Q: The target is a DUF6894 family protein from Sphingomonas, possibly a single domain of it: MPQFFLHLHECGRVTRDEEGFEFASVDDARQEAIRSARDIMCGTMHDGTLCLGCHIEVQDARGGPSFVVPFREAVRVSED

The starting antibody Fv, numbered sequentially along its heavy (H:) and light (L:) chains, is: VH: DVQLQESGPGLVKPSQSLSLTCSVTGYPFTEYDMINWIRQFPGNKLEWMGYILYSGRTNYNPSLKNRVSITRDTSKNQFFLKLNSVTAEDTARYYCTRLNSDGLYWGQGTLVTVSA VL: DIVMTQSQKFMSTSVGDRVSITCKASQNVNKLLAWYQQKPGQSPKLLIYSISTRDTGVPDRFTGSGSGTDFTLTINNMKSEDLADYFCQQNYIPPWTFGAGTKLELK

The two are predicted to dock like this:
Amino acid sequence: MPQFFLHLHECGRVTRDEEGFEFASVDDARQEAIRSARDIMCGTMHDGTLCLGCHIEVQDARGGPSFVVPFREAVRVSED
Amino acid sequence: DVQLQESGPGLVKPSQSLSLTCSVTGYPFTEYDMINWIRQFPGNKLEWMGYILYSGRTNYNPSLKNRVSITRDTSKNQFFLKLNSVTAEDTARYYCTRLNSDGLYWGQGTLVTVSA
Amino acid sequence: DIVMTQSQKFMSTSVGDRVSITCKASQNVNKLLAWYQQKPGQSPKLLIYSISTRDTGVPDRFTGSGSGTDFTLTINNMKSEDLADYFCQQNYIPPWTFGAGTKLELK
Repeated sequence: MPQFFLHLHECGRVTRDEEGFEFASVDDARQEAIRSARDIMCGTMHDGTLCLGCHIEVQDARGGPSFVVPFREAVRVSED
Repeated sequence: DVQLQESGPGLVKPSQSLSLTCSVTGYPFTEYDMINWIRQFPGNKLEWMGYILYSGRTNYNPSLKNRVSITRDTSKNQFFLKLNSVTAEDTARYYCTRLNSDGLYWGQGTLVTVSA
Repeated sequence: DIVMTQSQKFMSTSVGDRVSITCKASQNVNKLLAWYQQKPGQSPKLLIYSISTRDTGVPDRFTGSGSGTDFTLTINNMKSEDLADYFCQQNYIPPWTFGAGTKLELK
């Protein structure tokens, strides 16, 4: 099973995933990164903070990041 | 199958810039791909130089002190390494690698000698 | 930078032997430790990632072990095609760094 690590990048600070995940596909890793971004945004809303410039780095255990999921892309933002 | 081929001048004079091309064939390049540049010095020491993601996002080894840049031409499936202000200590075999969902692939490497 | 130390530059061995190559990281690299094999005239080849997971096509005689800062690549029943340089690498915190390598030689 491919192994992935989901690292959180917040305003230059990096919180590294130390446990990792085993996913059947890279698309599953993307969905978990989206879910994680949404969970974090929900949590920070209590402090009145929303970091659309933050991102999840999805790292393939074989050699490094495959891609990133920006928080802005994990949600739909409306300005009515 | 995925193939990577490094190319460029084999000899570069000190203080000039080293420019290399990585040509990638095989599977189409996707948002899940990453290209690294890694060099191997005489005596076998390996050094990671940096990567570029499909999105164009880069990350560089700080030991190279902003001398390095990695760029791409997605229409040609080519990736480029530029290393400025070279010295004899930059003499090495330069590799590009591709990480995708199927695995990690290495080119054969190209030798670059920096000599007056 | 995380320094990866392979204290043995050369190791003499014989076909059929069990060989253990060690690697020490200057700080915890979690699970993000890999081993590469490089035969003469060839590019490095990934053998083991995440400490103990063999890459596709790597024979069972190659095993990885360790945790935190201390890691071992073990070759059981050494074969002549296993004569090569072996490098450890961390990919936990950039810049990703390699050990200086251990060369296996025939006695």

A: All structures and binding effects described here are predictions, and none has been measured.

Q: The first round changes P to S at position L:94. Is the variant likely to gain or lose affinity?

A: It is likely to lose a great deal, and the edit is dropped. L:P94, in CDR-L3, only grazes target R16, yet with serine the complex cannot be placed reliably. So faint a contact hardly explains that. Proline restricts the backbone, and it may hold this loop in the shape its neighbours need.

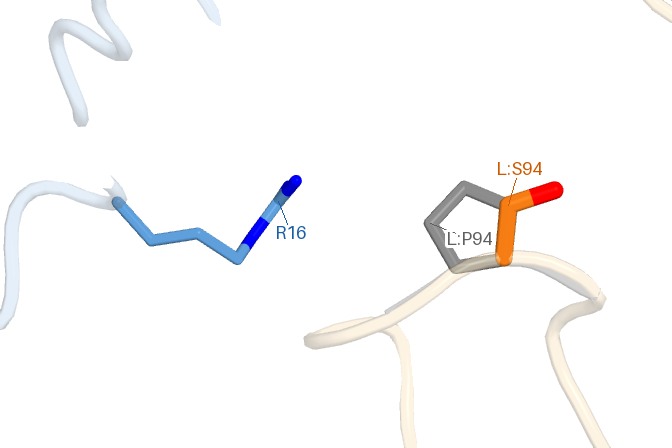
L:P94S near target R16, overlaid on the earlier pose, with the old side chain gray, the new one orange and target residues blue. Here and below, any dashes link polar atoms that lie close in one sampled model; a bond that most other predictions lack is treated as absent in the text.

Q: Does N to G at position L:30 give better affinity than the parent sequence has?

A: Yes, better predicted affinity, so this becomes the parent sequence. In CDR-L1, L:N30 lies against target E18 and hydrogen-bonds to its backbone, whereas glycine scarcely reaches it. However, neighbouring L:K31 gains packing and a salt bridge with target E19, and H:L53 picks up target S66. Removing the side chain may let the lysine settle against this acidic loop.

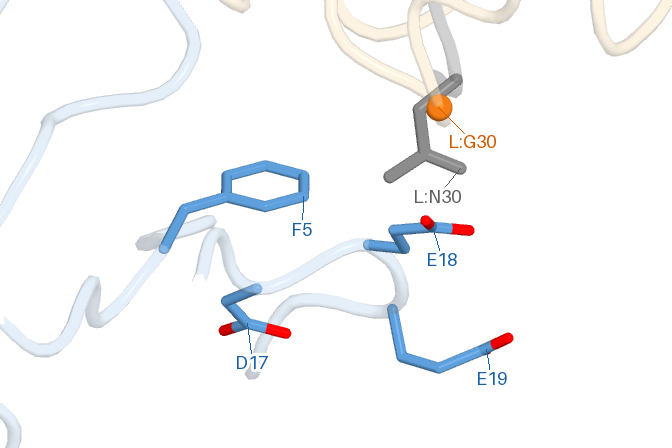
L:N30G with target F5, D17, E18 and E19.

Q: What verdict would you give P to D at position L:94?

A: Unfavourable; predicted binding goes down, and proline stays. Aspartate might seem a natural partner for target R16, but it forms no lasting contact. L:N91 also loses a hydrogen bond to the backbone of target G63, and H:L53 leaves target S66. As with serine, losing proline's rigidity is a plausible cause.

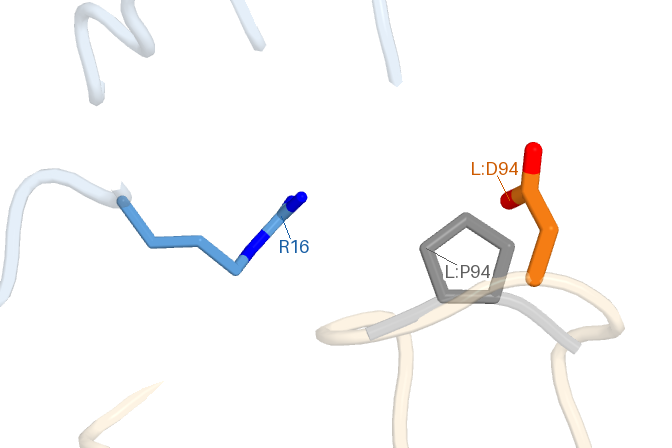
L:P94D with target R16.

Q: Consider Y to I at position L:92. Does it raise, lower or preserve binding?

A: It preserves it in the prediction, and the parent sequence stands. Like tyrosine, isoleucine at this CDR-L3 position rests against target R16 and E18 and keeps the backbone hydrogen bond to R16. Nearby, L:K31 trades a hydrogen bond to the target's E19 backbone for one to E18, while L:L32 and H:L53 give up some packing. An aromatic ring appears optional here.

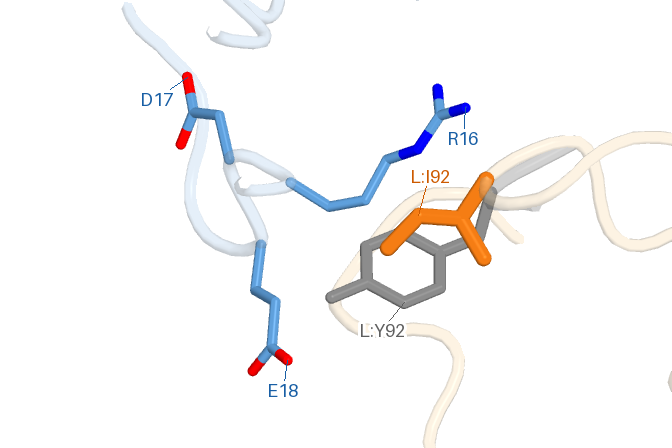
L:Y92I with target R16, D17 and E18.

Q: How is affinity likely to respond to Y to E at position L:92?

A: It is likely to fall sharply, so the edit is discarded. Glutamate forms a salt bridge with target R16 and a hydrogen bond with target Q59, but gives up tyrosine's packing and backbone bond. Across the interface, H:Y51, H:L53 and H:L99 lose contact with target P65, S66 and D60, respectively. The new polar pairings seem to come at the price of a shifted, poorer fit.

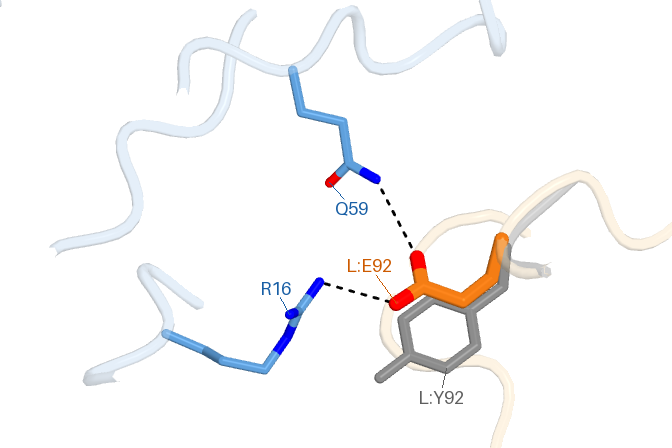
L:Y92E with target R16 and Q59, the old binder overlaid on the new pose.

Q: Does Y to W at position L:49 improve on the parent sequence's affinity?

A: No, predicted affinity is poorer, and tyrosine is kept. This framework residue sits against target A61 and R62. Tryptophan retains both and reaches target Q3, but L:T53 loses its hydrogen bond to Q3 and H:L53 loses target S66. The larger ring may crowd out a useful polar contact.

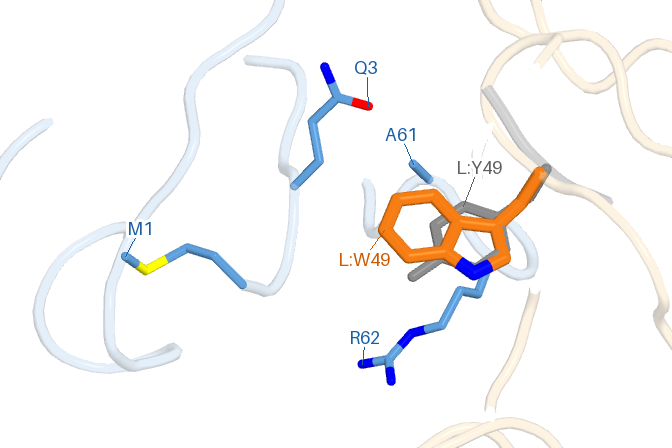
L:Y49W with target M1, Q3, A61 and R62.

Q: What is your verdict on L to H at position H:53 together with Y to Q at position L:92?

A: Strongly unfavourable; predicted binding drops a long way, and neither is kept. In CDR-H2, histidine exchanges leucine's packing on target P65 and S66 for contact with F67 and a hydrogen bond to the S66 backbone. L:Q92 retains the backbone bond to target R16 but no longer nestles against R16 and E18, and L:N91 loses its bond to target A61. Both edits sacrifice packing, though the blame cannot be divided.

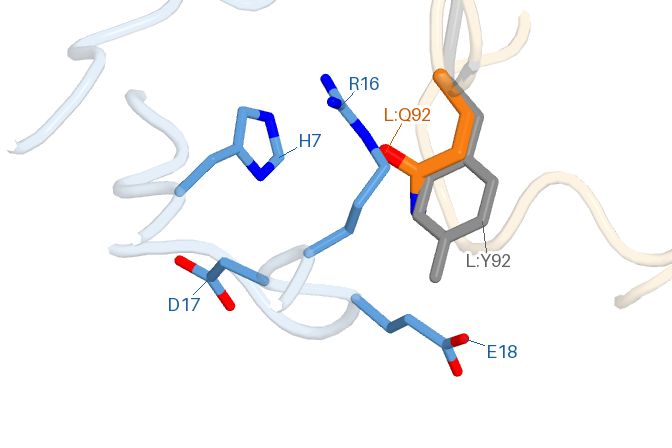
L:Y92Q with target H7, R16, D17 and E18.

Q: Consider G to P at position H:103 with Y to M at position L:49. Does the pair raise, lower or preserve binding?

A: It lowers predicted binding severely, and the parent sequence is unchanged. H:G103, in CDR-H3, just brushes target R62, while L:Y49 lies against target A61 and R62. The variant has no dependable modelled pose, so its contacts are unknown. Proline could distort the loop, or methionine could be a poor substitute for the flat ring.

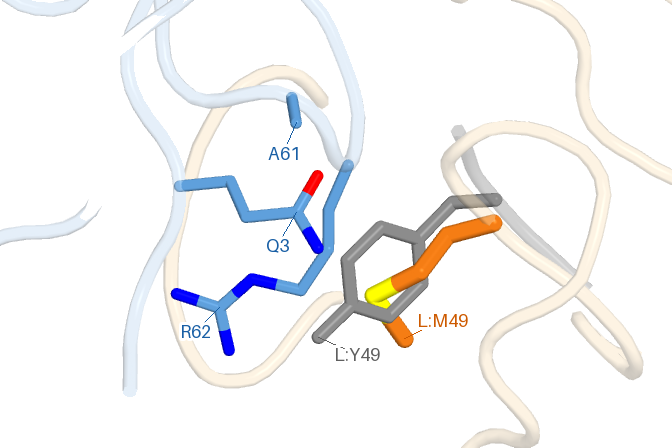
L:Y49M with target Q3, A61 and R62, overlaid on the earlier pose.

Q: Is Y to F at position L:92 likely to gain or lose affinity?

A: Likely to gain, and it joins the parent sequence. Phenylalanine keeps the packing on target R16 and E18 and the backbone bond to R16, so the hydroxyl seems dispensable. The backbone of H:N100 gains a hydrogen bond to target R62. L:K31 switches its hydrogen bond from target E19 to E18, but it also does so with isoleucine, so that alone is unlikely to explain the improvement.

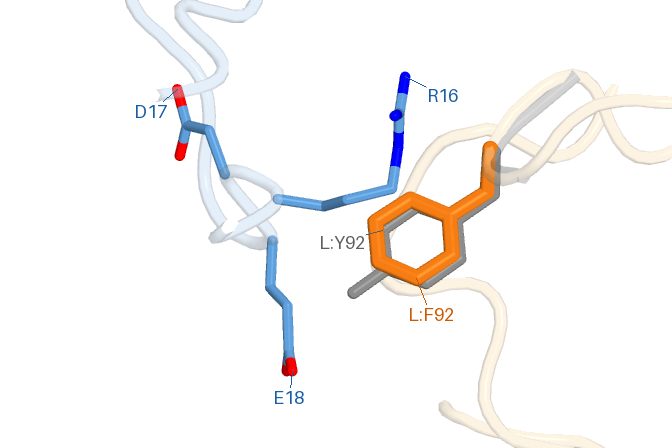
L:Y92F with target R16, D17 and E18.

Q: Does T to N at position L:53 give better affinity than the parent sequence?

A: No, predicted affinity is about equal, and threonine remains. Either side chain hydrogen-bonds from CDR-L2 to target Q3, so one small polar residue apparently stands in for the other. An added contact between H:L99 and target G64 brings no clear benefit.

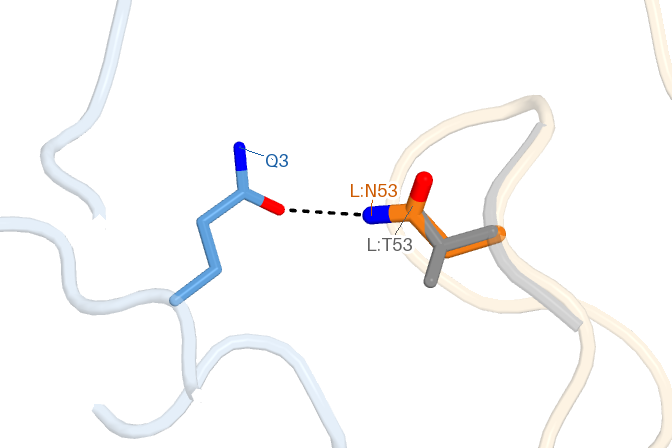
L:T53N with target Q3.

Q: How would you judge D to T at position H:33 combined with W to Y at position L:96?

A: Favourable; predicted binding goes up, and both are carried forward. H:33, in CDR-H1, only skims target S66 with either residue. In CDR-L3, tryptophan covers target G64 and P65, while tyrosine covers just G64, and L:N91 now lies against target G63. A smaller ring may let this target loop sit closer, or removing a negative charge may help on an acidic target. Neither edit can be credited alone.

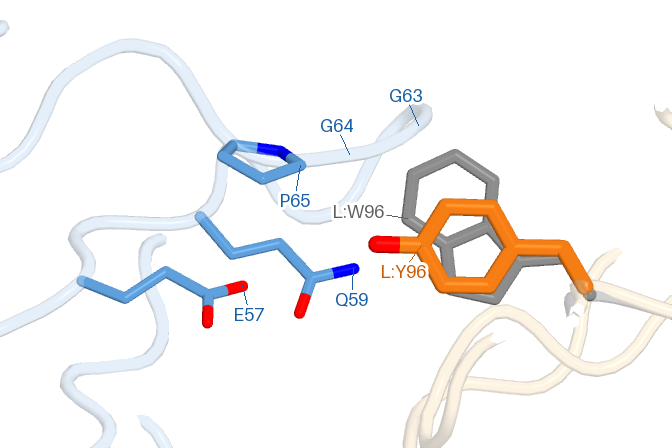
L:W96Y with target E57, Q59, G63, G64 and P65.

Q: Does I to E at position L:93 raise, lower or preserve binding?

A: It is predicted to preserve it, and isoleucine stays. Both residues lean on target R16 from CDR-L3, and glutamate forms no salt bridge with it. The position seems tolerant of either chemistry.

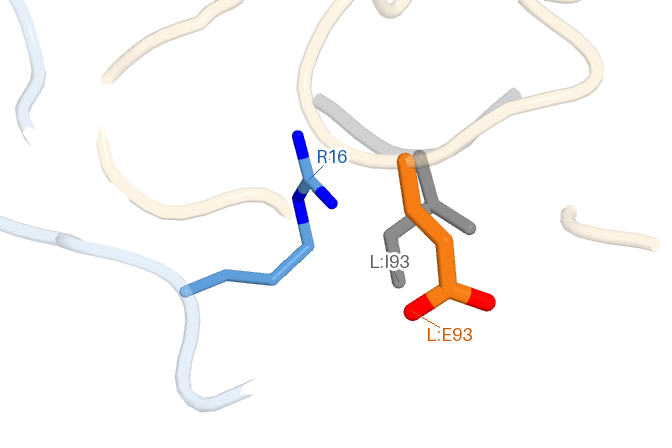
L:I93E with target R16.

Q: Are G to Q at position H:103 and L to M at position L:32 together likely to gain or lose affinity?

A: Likely to lose heavily, so both are set aside. Glutamine, like glycine, hardly meets target R62. In CDR-L1, methionine keeps leucine's contacts with target F5 and Q59 but trades A61 for H7. H:D102 gains a backbone bond to target R62 and L:Y96 reaches target P65, so the contacts do not explain the loss. Both poorly faring pairs that replace H:G103 are consistent with a need for glycine, but neither isolates it.

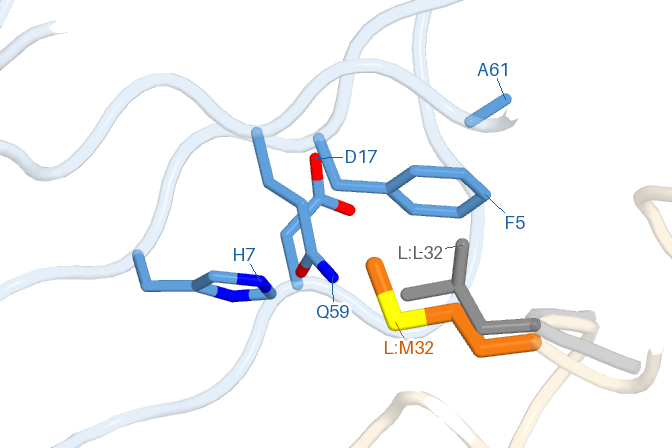
L:L32M with target F5, H7, D17, Q59 and A61.

Q: Does L to W at position H:53 give better affinity than the parent sequence?

A: No, poorer predicted affinity, and leucine is retained. Leucine here touches only target P65, whereas tryptophan spreads along the strand over S66, F67 and V68 too. Meanwhile L:N91 loses its packing on target G63. The extra bulk may disturb how the neighbouring target loop is seated.

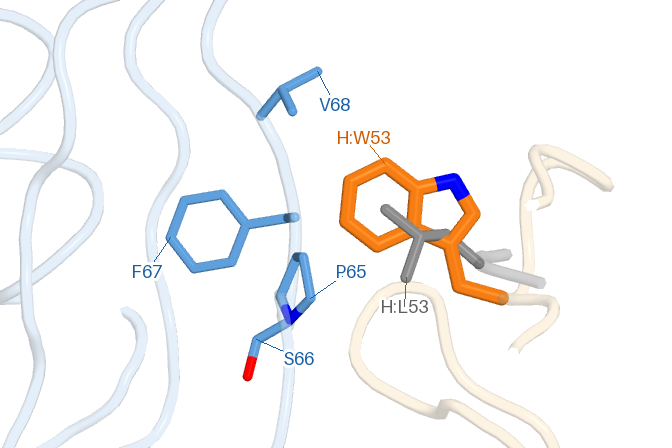
L:H-chain edit H:L53W with target P65, S66, F67 and V68.

Q: What verdict would you give T to K at position H:33?

A: Very unfavourable; predicted binding falls steeply, and threonine stays. Where threonine merely grazes target S66, lysine presses against V26 and S66 and forms a salt bridge with D60. It also brings positive charge close to target R62, while H:N100 loses its backbone bond to R62 and H:L99 comes away from target G63. Repulsion and crowding probably outweigh the new ion pair.

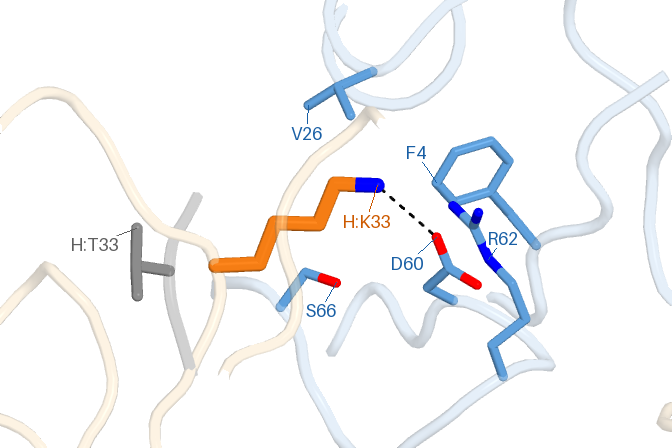
H:T33K with target F4, V26, D60, R62 and S66.

Q: Which design is best overall?

A: The one carrying L:N30G, L:Y92F, H:D33T and L:W96Y. It is predicted to bind far better than the start, with a confidently modelled interface: VH: DVQLQESGPGLVKPSQSLSLTCSVTGYPFTEYTMINWIRQFPGNKLEWMGYILYSGRTNYNPSLKNRVSITRDTSKNQFFLKLNSVTAEDTARYYCTRLNSDGLYWGQGTLVTVSA VL: DIVMTQSQKFMSTSVGDRVSITCKASQNVGKLLAWYQQKPGQSPKLLIYSISTRDTGVPDRFTGSGSGTDFTLTINNMKSEDLADYFCQQNFIPPYTFGAGTKLELK

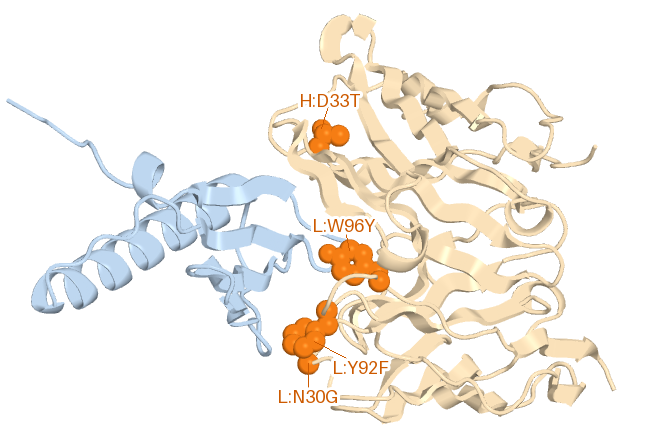
The whole final complex, with the target pale blue, the binder pale orange and side chains that differ from the start as orange spheres.

Q: What does this target want from a binder?

A: The predictions favor a close fit around the target's Q59 to P65 stretch. H:N100 and H:S101 offer backbone hydrogen bonds to R62, and L:N91 bonds to Q59, A61 and G63. Hydrophobic and aromatic side chains surround it: H:M34, H:Y51, H:L53, H:L99, L:L32, L:L46, L:Y49 and L:Y96. To one side, H:Y32 and H:E31 engage the target helix at D27 and R30.

At the target's R16 to E19 loop, they favor glycine at L:30, lysine at L:31 to pair with E19, and hydrophobic packing at L:92, with phenylalanine the best tried. Proline at L:94 appears to support that arrangement. Target Q3 accepts threonine or asparagine at L:53.

They disfavor tryptophan at L:49 or H:53, glutamate at L:92, lysine at H:33 near target R62 and, less certainly, replacing H:G103. Here, new salt bridges and wider contact tend to lower predicted binding when they displace the existing fit.